# Mutating a minibinder against Traorella nucleoside-diphosphate kinase

The surface covered by this binder is a largely helical patch on nucleoside-diphosphate kinase from Traorella, where methionine, leucine, valine and aromatic side chains lie among polar residues and loops. The binder is an 80-residue miniprotein. All structures here were computed, and every statement about binding rests on a prediction of the interface, with nothing measured.

Target sequence: MKYKTLMILKPECYEWHIADDIQTMLKDHGYHIDSQKEVIIDMKVMQVFLMHYKEAIDKLGADFNFVGKLFNSYYFHGPHKINVMCISSDSELIEDTRKLIGATNPQKAEPDTIRALFSKDSMELAEKENRLIKNCIHASDSRQNANKELELWKDYL

Starting binder: MIIFLDPKFLEKIMEQLKKFFRENFNPEGREEIMEFFLDLLKQELKKAKKKGDKEEVKKLEKIYKQAVPFLKEIRRRRRK

Predicted structure:
């Protein structure tokens, strides 16, 4: 009946004080926040992130060292806060929410997307600092992944 | 929720963590992270033995044998 996706406000949202602005933008575009939980990242949450990013870890290999970058981004220099959200709509939302969010590289994100409006980061800086890009928000990229991610993160929703 | 990490993926995680810690002379929390993963390996070993999955047990034991000396090295360096 309702279509659902997983979204995560990343730690930079709290570092940059933009979490409320992003949630307002989601609501203004007609999306409902069915549940949400602010979570301080600990090792149990890092285990969930490893499963969440399994495909990227498999694809990118040891030279990129996604695992090291993940810990450098989300665990070291903490504590870090995220917001794990279940987002819903009366119509299919996967494609539309990804368009609202914008490209992974904020410098290439279309105008009026979340990443274009709010991210202060660049791919060049993230690589220099040996970390993941700070692009504000994750949203599931398919119906199948939305279902898997909602189940994966269920203890935090 | 039970999060299952198959042995091939665990090996990949451990390889990347070890590489990261070797390349970053002073990363915070590396002992805690390695201790967490050793405990996770012990839990997965118990599960694999309970299921009678001999191939999985062999893979996990190999990863465990490699991880223990690395944790000892981290602890030795921390004292200096």
């Amino acid at each position: 009946m309702k279509y659902k996706t997983l979204m995560i406000l990343k730690p930079e949202c709290y570092e940059w004080h933009i979490a409320d602005d992003i949630q307002t933008m989601l609501k203004d575009h007609g999306y409902h926040i069915d549940s949400q939980k602010e979570v301080i990242i600990d090792m149990k949450v890092m285990q969930v992130f490893l499963m969440h990013y399994k495909e990227a870890i498999d694809k990118l290999g040891a030279d990129f060292n996604f695992v090291g970058k993940l810990f450098n981004s989300y665990y070291f220099h903490g504590p870090h806060k995220i917001n794990v959200m279940c987002i819903s709509s009366d119509s299919e939302l996967i494609e539309d929410t990804r368009k609202l969010i914008g490209a992974t590289n904020p410098q290439k994100a279309e105008p009026d997307t979340i990443r274009a409006l709010f991210s202060k980061d660049s791919m060049e800086l993230a690589e220099k600092e040996n970390r993941l890009i700070k692009n504000c928000i994750h949203a599931s990229d398919s119906r199948q992944n939305a279902n898997k991610e909602l189940e994966l993160w269920k203890d935090y929703l | 929720m039970i999060i299952f990490l198959d042995p091939k993926f665990l090996e990949k995680i451990m390889e990347q963590l070890k590489k990261f810690f070797r390349e970053n002379f002073n990363p915070e929390g590396r002992e805690e992270i390695m201790e967490f993963f050793l405990d996770l390996l012990k839990q997965e070993l118990k599960k694999a033995k309970k299921k009678g999955d001999k191939e999985e047990v062999k893979k996990l034991e190999k990863i465990y044998k490699q991880a223990v000396p690395f944790l000892k090295e981290i602890r030795r360096r921390r004292r200096k």

In the starting model, the binder's N-terminal loop lay against target Gln47, Val48 and Met51. Its first helix ran from target Leu50 past Val67 to Phe76, and its second covered Met43, Phe71 and Tyr75. Each mutant was built from, and compared with, the current lead, initially this design. Mutations always refer to the binder.

## 1. F37T

Binder Phe37, in the second helix, rested against target Leu50 and Phe71. The F37T mutant lost predicted affinity and was dropped. Threonine made no lasting contact with the target, probably being too short and polar to replace a ring between two hydrophobic side chains.

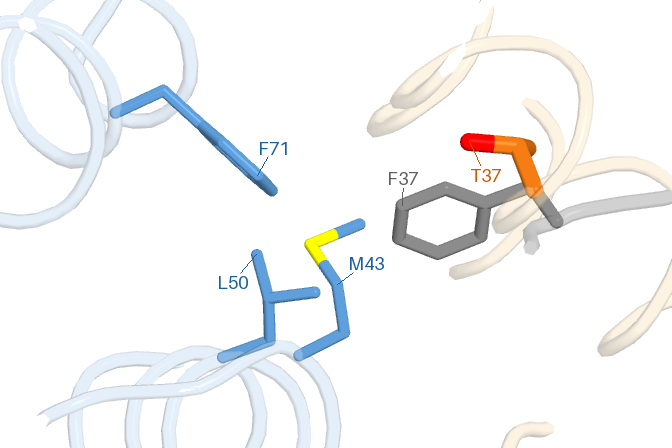
F37T near target Met43, Leu50 and Phe71, with the old side chain gray, the new one orange and target residues blue. Throughout, dashed lines are the polar contacts of just the one model drawn; the text follows the consensus of the predictions, so the two can differ.

## 2. M1A, F4L, L17Q and L40F

Binder Met1 lay against target Glu151, Leu152 and Lys154 and made a backbone hydrogen bond to Asp155. Leu17, in the first helix, touched target Val67 and Phe71, while Phe4 only grazed Met51 and Leu40 grazed Gln47. The predicted outcome for engagement of the target was a large loss, and the set was discarded.

The binder shifted, and Ala1 lost hold of the target. Gln17 kept Val67 but traded Phe71 for a hydrogen bond to Asn65, while Phe40 settled against Gln47. Lost hydrophobic contact is a plausible cause, though no single mutation can be blamed.

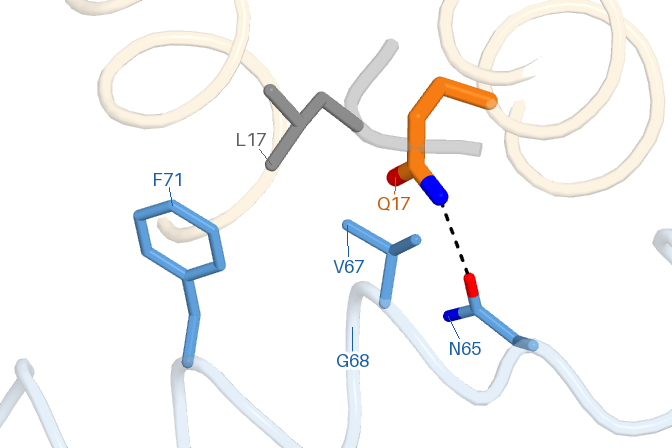
L17Q with target Asn65, Val67, Gly68 and Phe71.

## 3. E11Q, Q16N, K19Q and F20T

All four sites were in the binder's first helix. Glu11 had no stable target contact, and Lys19 brushed target Ala62 and Asn65. Gln16 touched Ala62, Asn65 and Val67, with hydrogen bonds that included the backbone of Phe66 and Val67. Phe20 covered Gly68, Asn72 and Phe76. The mutant's predicted affinity increased, and it became the current lead.

Asn16 kept the bonds to Phe66 and Val67, Gln19 lay against Asp63 and Asn65, Thr20 made only glancing contact, and Gln11 stayed clear. Binder Phe25 now reached target Asn72 and Phe36 reached Leu50, although Lys12 lost its salt bridge to Asp58. Smaller side chains may have let the binder seat better, but the credit belongs to the set.

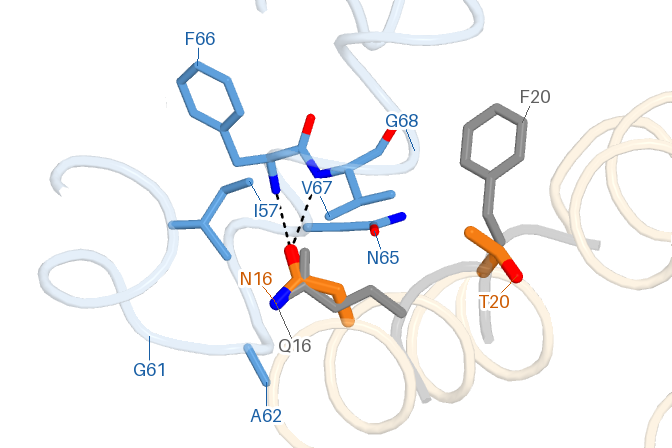
Q16N and F20T with target Ile57, Ala62, Asn65, Phe66, Val67 and Gly68.

## 4. I33S

Binder Ile33, in the second helix, sat against target Phe71 and Phe76. Following I33S, the binder was expected to bind less tightly, so isoleucine stayed. Serine scarcely reached either ring, suggesting that this aromatic patch needs more nonpolar bulk.

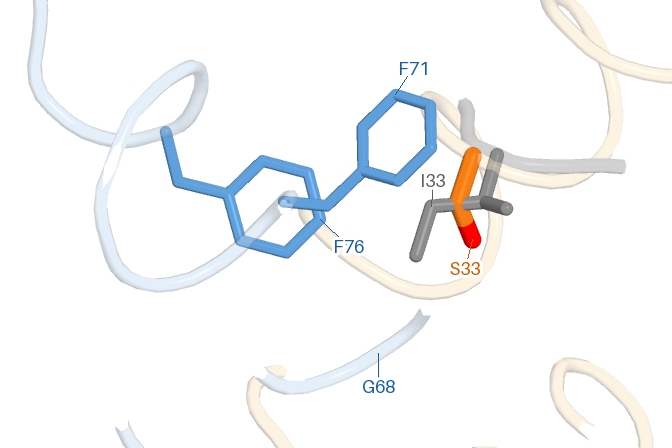
I33S with target Gly68, Phe71 and Phe76.

## 5. F9I, I13M, N16Y and F25I

In the binder's first helix, Phe9 touched target Leu50, Met51, Lys54 and Ile57, Ile13 touched Leu50 and Val67, and Asn16 bonded to the Phe66 and Val67 backbone. Phe25, in the following loop, covered Gly68, Asn72 and Phe76. This mutant was predicted to associate far less readily than the current lead and was rejected.

It could not be placed reliably on the target, so no contacts explain the result. Reshaping so many interface side chains together may have spoiled the fit.

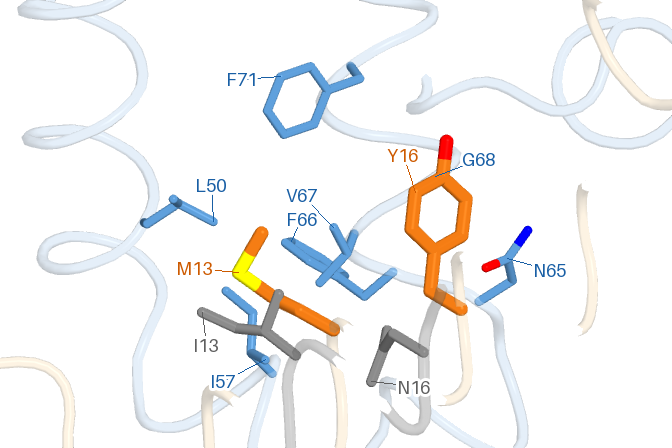
N16Y and I13M with target Leu50, Ile57, Asn65, Phe66, Val67 and Phe71.

## 6. F4L, L5I, E15I and N16A

In the binder's N-terminal loop, Phe4 skimmed target Met51 and Leu5 rested on it. Glu15 brushed Ala62, and Asn16 made its backbone bonds. The mutant lost affinity in the prediction and was set aside.

Leu4 and Ile5 behaved like their predecessors, and Ile15 had no persistent contact. Ala16 still touched Val67 but could not hydrogen-bond through its side chain. That is the likeliest cost, although it was not isolated and binder Phe36 also let go of target Leu50.

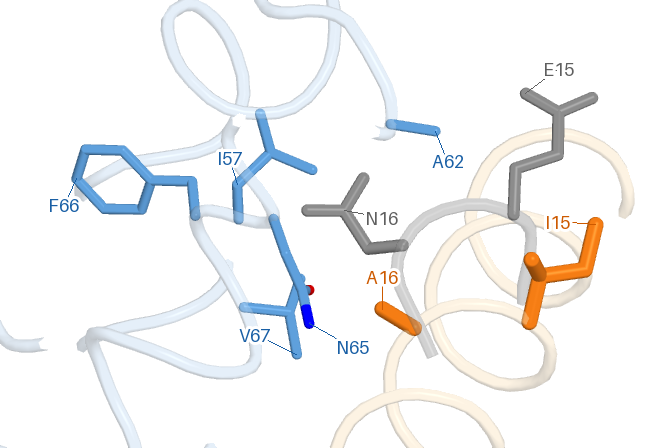
N16A and E15I with target Ile57, Ala62, Asn65, Phe66 and Val67.

## 7. I33V

This mutation shortened binder Ile33, beside target Phe71 and Phe76, by one carbon. The outcome for modelled engagement was essentially no change, and the current lead stood. Valine still met both rings, so a smaller branched hydrocarbon apparently sufficed where serine had not.

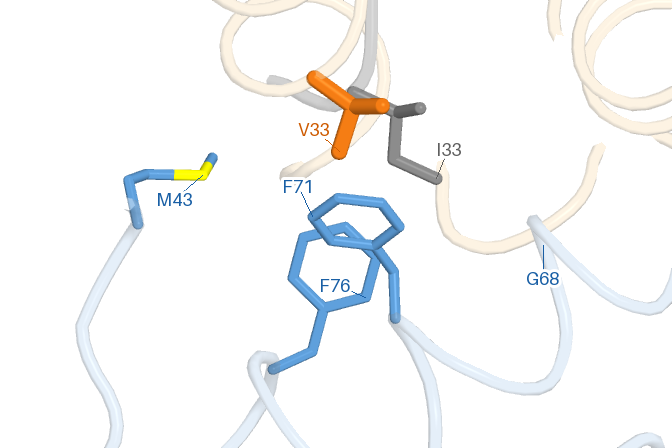
I33V with target Met43, Gly68, Phe71 and Phe76.

## 8. Q19N

Binder Gln19 lay against Asp63 and Asn65 of the target. Predicted affinity was maintained with Q19N, which was not adopted. Asparagine kept Asn65 and replaced the Asp63 contact with a hydrogen bond to the Ala62 backbone, apparently an even exchange.

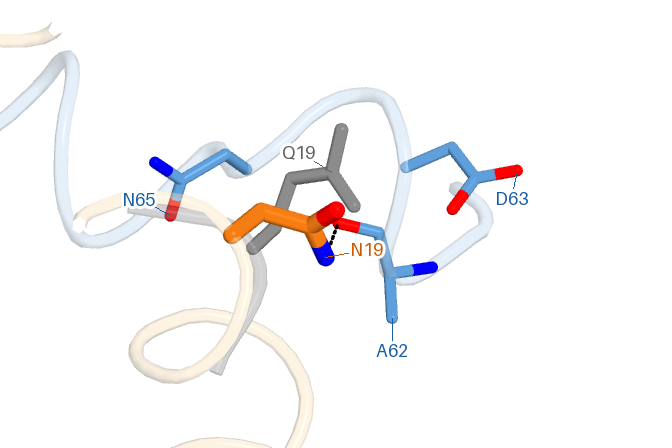
Q19N with target Ala62, Asp63 and Asn65.

## 9. E32L

Binder Glu32, in the second helix, leaned on target Tyr75. With E32L, the binder was expected to bind about as tightly as the current lead, which was retained. Leucine found no regular partner, implying that the Tyr75 contact contributed little.

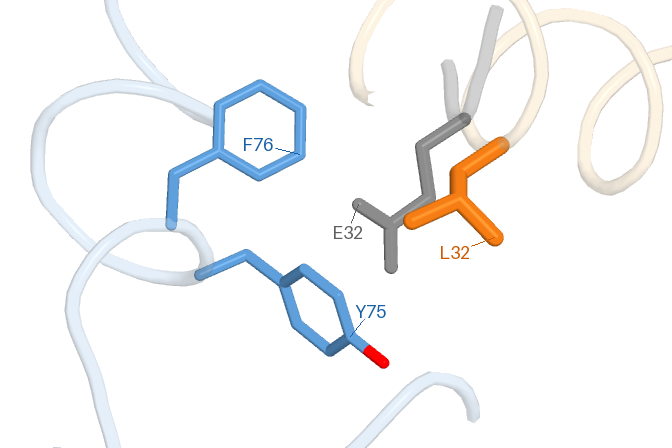
E32L with target Tyr75 and Phe76.

## 10. E23Q

Binder Glu23, in the loop between the helices, only brushed target Asp63, Asn65 and Asn130. The mutant was predicted to associate about as readily as the current lead and was not kept. Glutamine hydrogen-bonded to Asn65 and the Asp63 backbone, but such bonds may gain little where water competes for the same partners.

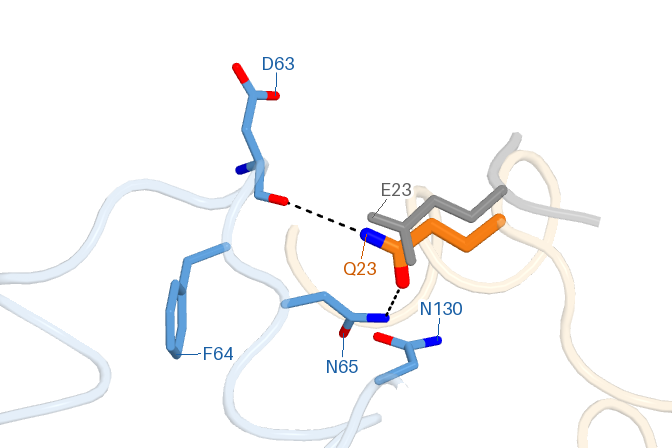
E23Q with target Asp63, Phe64, Asn65 and Asn130.

## 11. K12L

Binder Lys12, in the first helix, hydrogen-bonded to the backbone of target Asp58. The K12L mutant kept its predicted affinity without displacing the current lead. Leucine lay against Ile57 and Asp58, and that packing perhaps offset the lost bond.

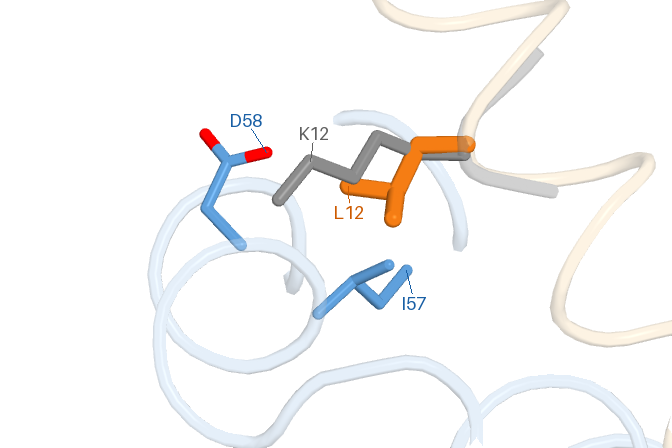
K12L with target Ile57 and Asp58.

## 12. F4L

Here binder Phe4, which grazed target Met51, was mutated alone. The computed outcome was no appreciable change in engagement, and phenylalanine stayed. Leucine was equally peripheral, making F4L an unlikely cause of the losses in mutants 2 and 6.

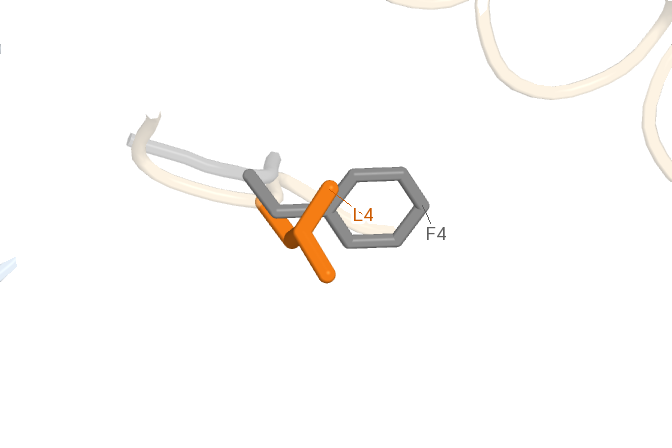
F4L, with no target residue near enough to be drawn.

## 13. F25Q

The ring of binder Phe25 covered target Gly68, Asn72 and Phe76. Modelled affinity was maintained, and F25Q was not carried forward. Glutamine hydrogen-bonded to Asn72 and Asn130, while binder Asn26 took up contact with Phe76. This mixed surface seems to accept either polar or nonpolar partners.

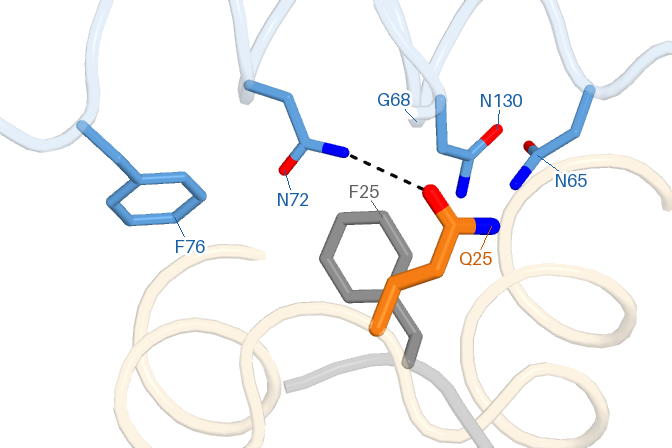
F25Q with target Asn65, Gly68, Asn72, Phe76 and Asn130.

## 14. N16H, F25M, I33V and F36W

Binder Asn16 bonded to the target backbone, Phe25 covered Gly68, Asn72 and Phe76, and Ile33 met Phe71 and Phe76. Phe36, in the second helix, touched Met43, Gln47, Leu50 and Phe71. After these mutations, binding was predicted to be about as tight as before, and the current lead remained.

His16 preserved the bonds to Phe66 and Val67 and also reached Ile57 and Ala62. Met25 exchanged Phe76 for Asn130, while Val33 and Trp36 kept their predecessors' partners. The main interactions survived, which probably explains the tolerance.

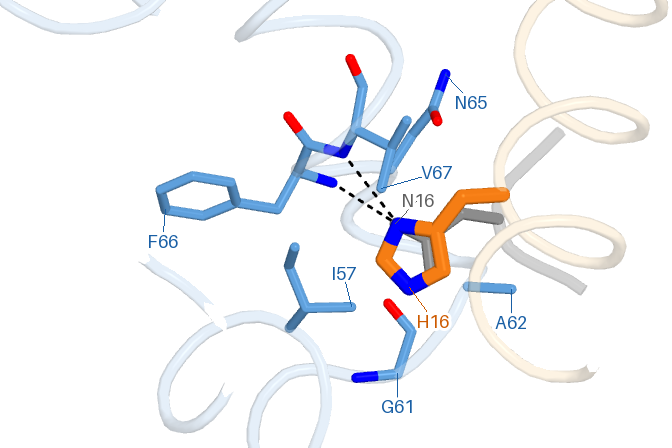
N16H with target Ile57, Gly61, Ala62, Asn65, Phe66 and Val67.

## 15. F9L, T20S, E23K and E32M

Binder Phe9 lay among target Leu50, Met51, Lys54 and Ile57. Thr20 and Glu23 made light contacts around Asn65, and Glu32 touched Tyr75. The mutant was predicted to associate less readily and was dropped.

Leu9 no longer reached Leu50 or Met51. Ser20 and Lys23 remained marginal, Met32 added Phe76, and binder Asp6 gained a salt bridge to target Lys54. The missing ring at position 9 is the leading suspect, though it was never tested alone.

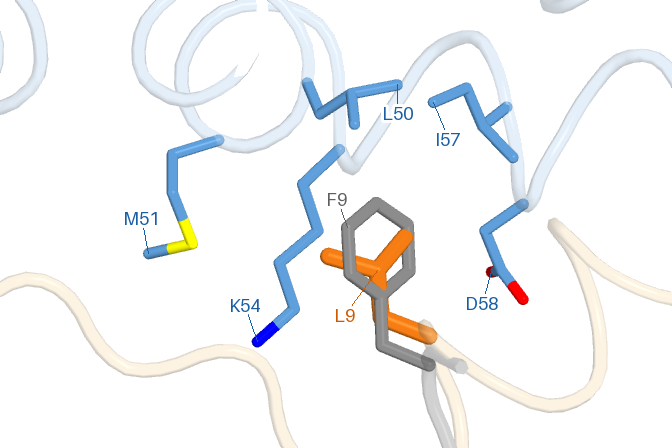
F9L with target Leu50, Met51, Lys54, Ile57 and Asp58.

## 16. I33R

Binder Ile33, against target Phe71 and Phe76, was replaced by arginine. The mutant lost a great deal of predicted affinity and was discarded. Arginine still touched both rings, so the contacts alone do not explain the drop. Burying a charge was probably costly, consistent with nonpolar valine being tolerated and polar serine faring worse.

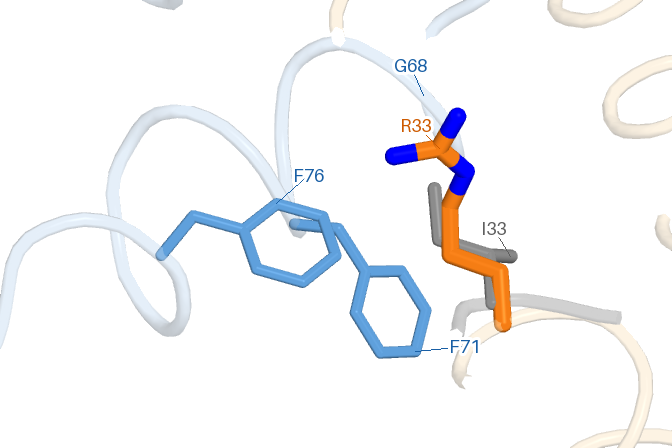
I33R with target Gly68, Phe71 and Phe76.

## 17. I3L

Binder Ile3, in the N-terminal loop, rested on target Val48 and Met51. The predicted outcome for engagement was no real change, so isoleucine remained. Leucine kept both partners and added Gln47, suggesting that either branching pattern fits.

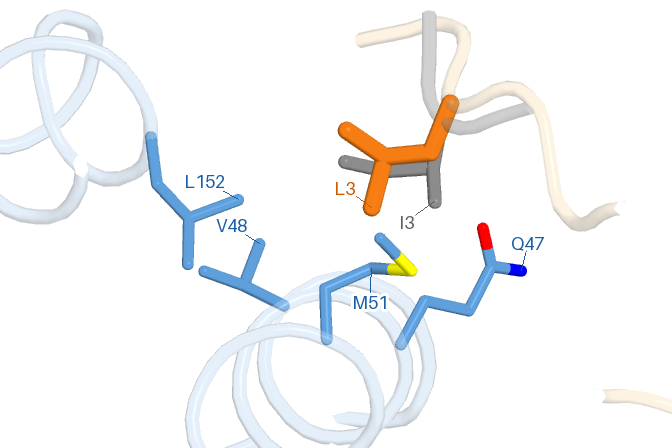
I3L with target Gln47, Val48, Met51 and Leu152.

## 18. L5F

Binder Leu5, in the same loop, touched only target Met51. Predicted affinity increased with L5F, and this mutant became the current lead. Phenylalanine spread across Gln47, Leu50 and Met51, probably burying helix surface that leucine, and isoleucine in mutant 6, had not reached.

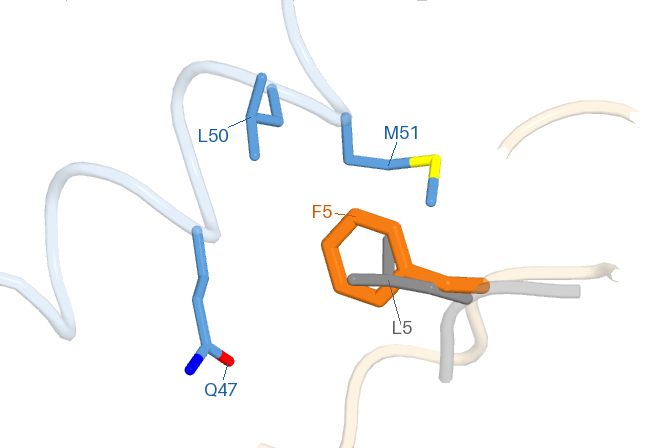
L5F with target Gln47, Leu50 and Met51.

## 19. D39E

Binder Asp39, in the second helix, had no sustained contact with the target. Following D39E, the binder was expected to bind about as tightly as the current lead, and aspartate was kept. Glutamate also stayed out of contact, as might be expected for a conservative change outside the interface.

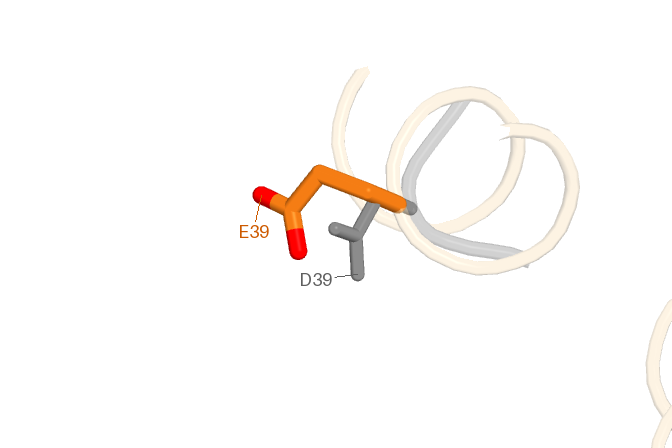
D39E, with no target residue within range of the drawing.

## What this target wants from a binder

The best design was mutant 18, carrying L5F, E11Q, Q16N, K19Q and F20T. Its interface was modelled with confidence, and it was predicted to bind far better than the starting design.

Final binder: MIIFFDPKFLQKIMENLKQTFRENFNPEGREEIMEFFLDLLKQELKKAKKKGDKEEVKKLEKIYKQAVPFLKEIRRRRRK

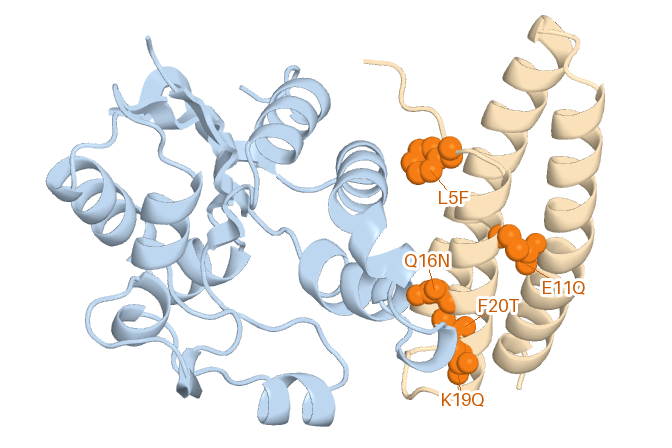
The whole final complex, with the target pale blue, the binder pale orange and side chains that differ from the start as orange spheres.

The predictions favor broad hydrophobic cover of target Leu50 and Met51. Binder Phe5 and Phe9 provide it, flanked by Ile3, with Ile13 and Leu17 continuing onto target Val67. The ring at position 5 has direct support, while the case for Phe9 comes from combined mutants. Across target Phe71 and Phe76, the models favor isoleucine or valine at binder position 33, alongside an aromatic residue at 36. In the starting design, Phe37 also outperformed threonine.

At binder position 16, they favor a side chain able to hydrogen-bond to the backbone of target Phe66 and Val67, as asparagine, glutamine and histidine did. Binder positions 4, 12, 19, 23, 25, 32 and 39 each tolerated a substitution, and new hydrogen bonds among them brought no predicted gain. The changes to avoid, on these predictions, are a small polar or charged residue against the target's aromatic patch and the removal of several hydrophobic contacts at once.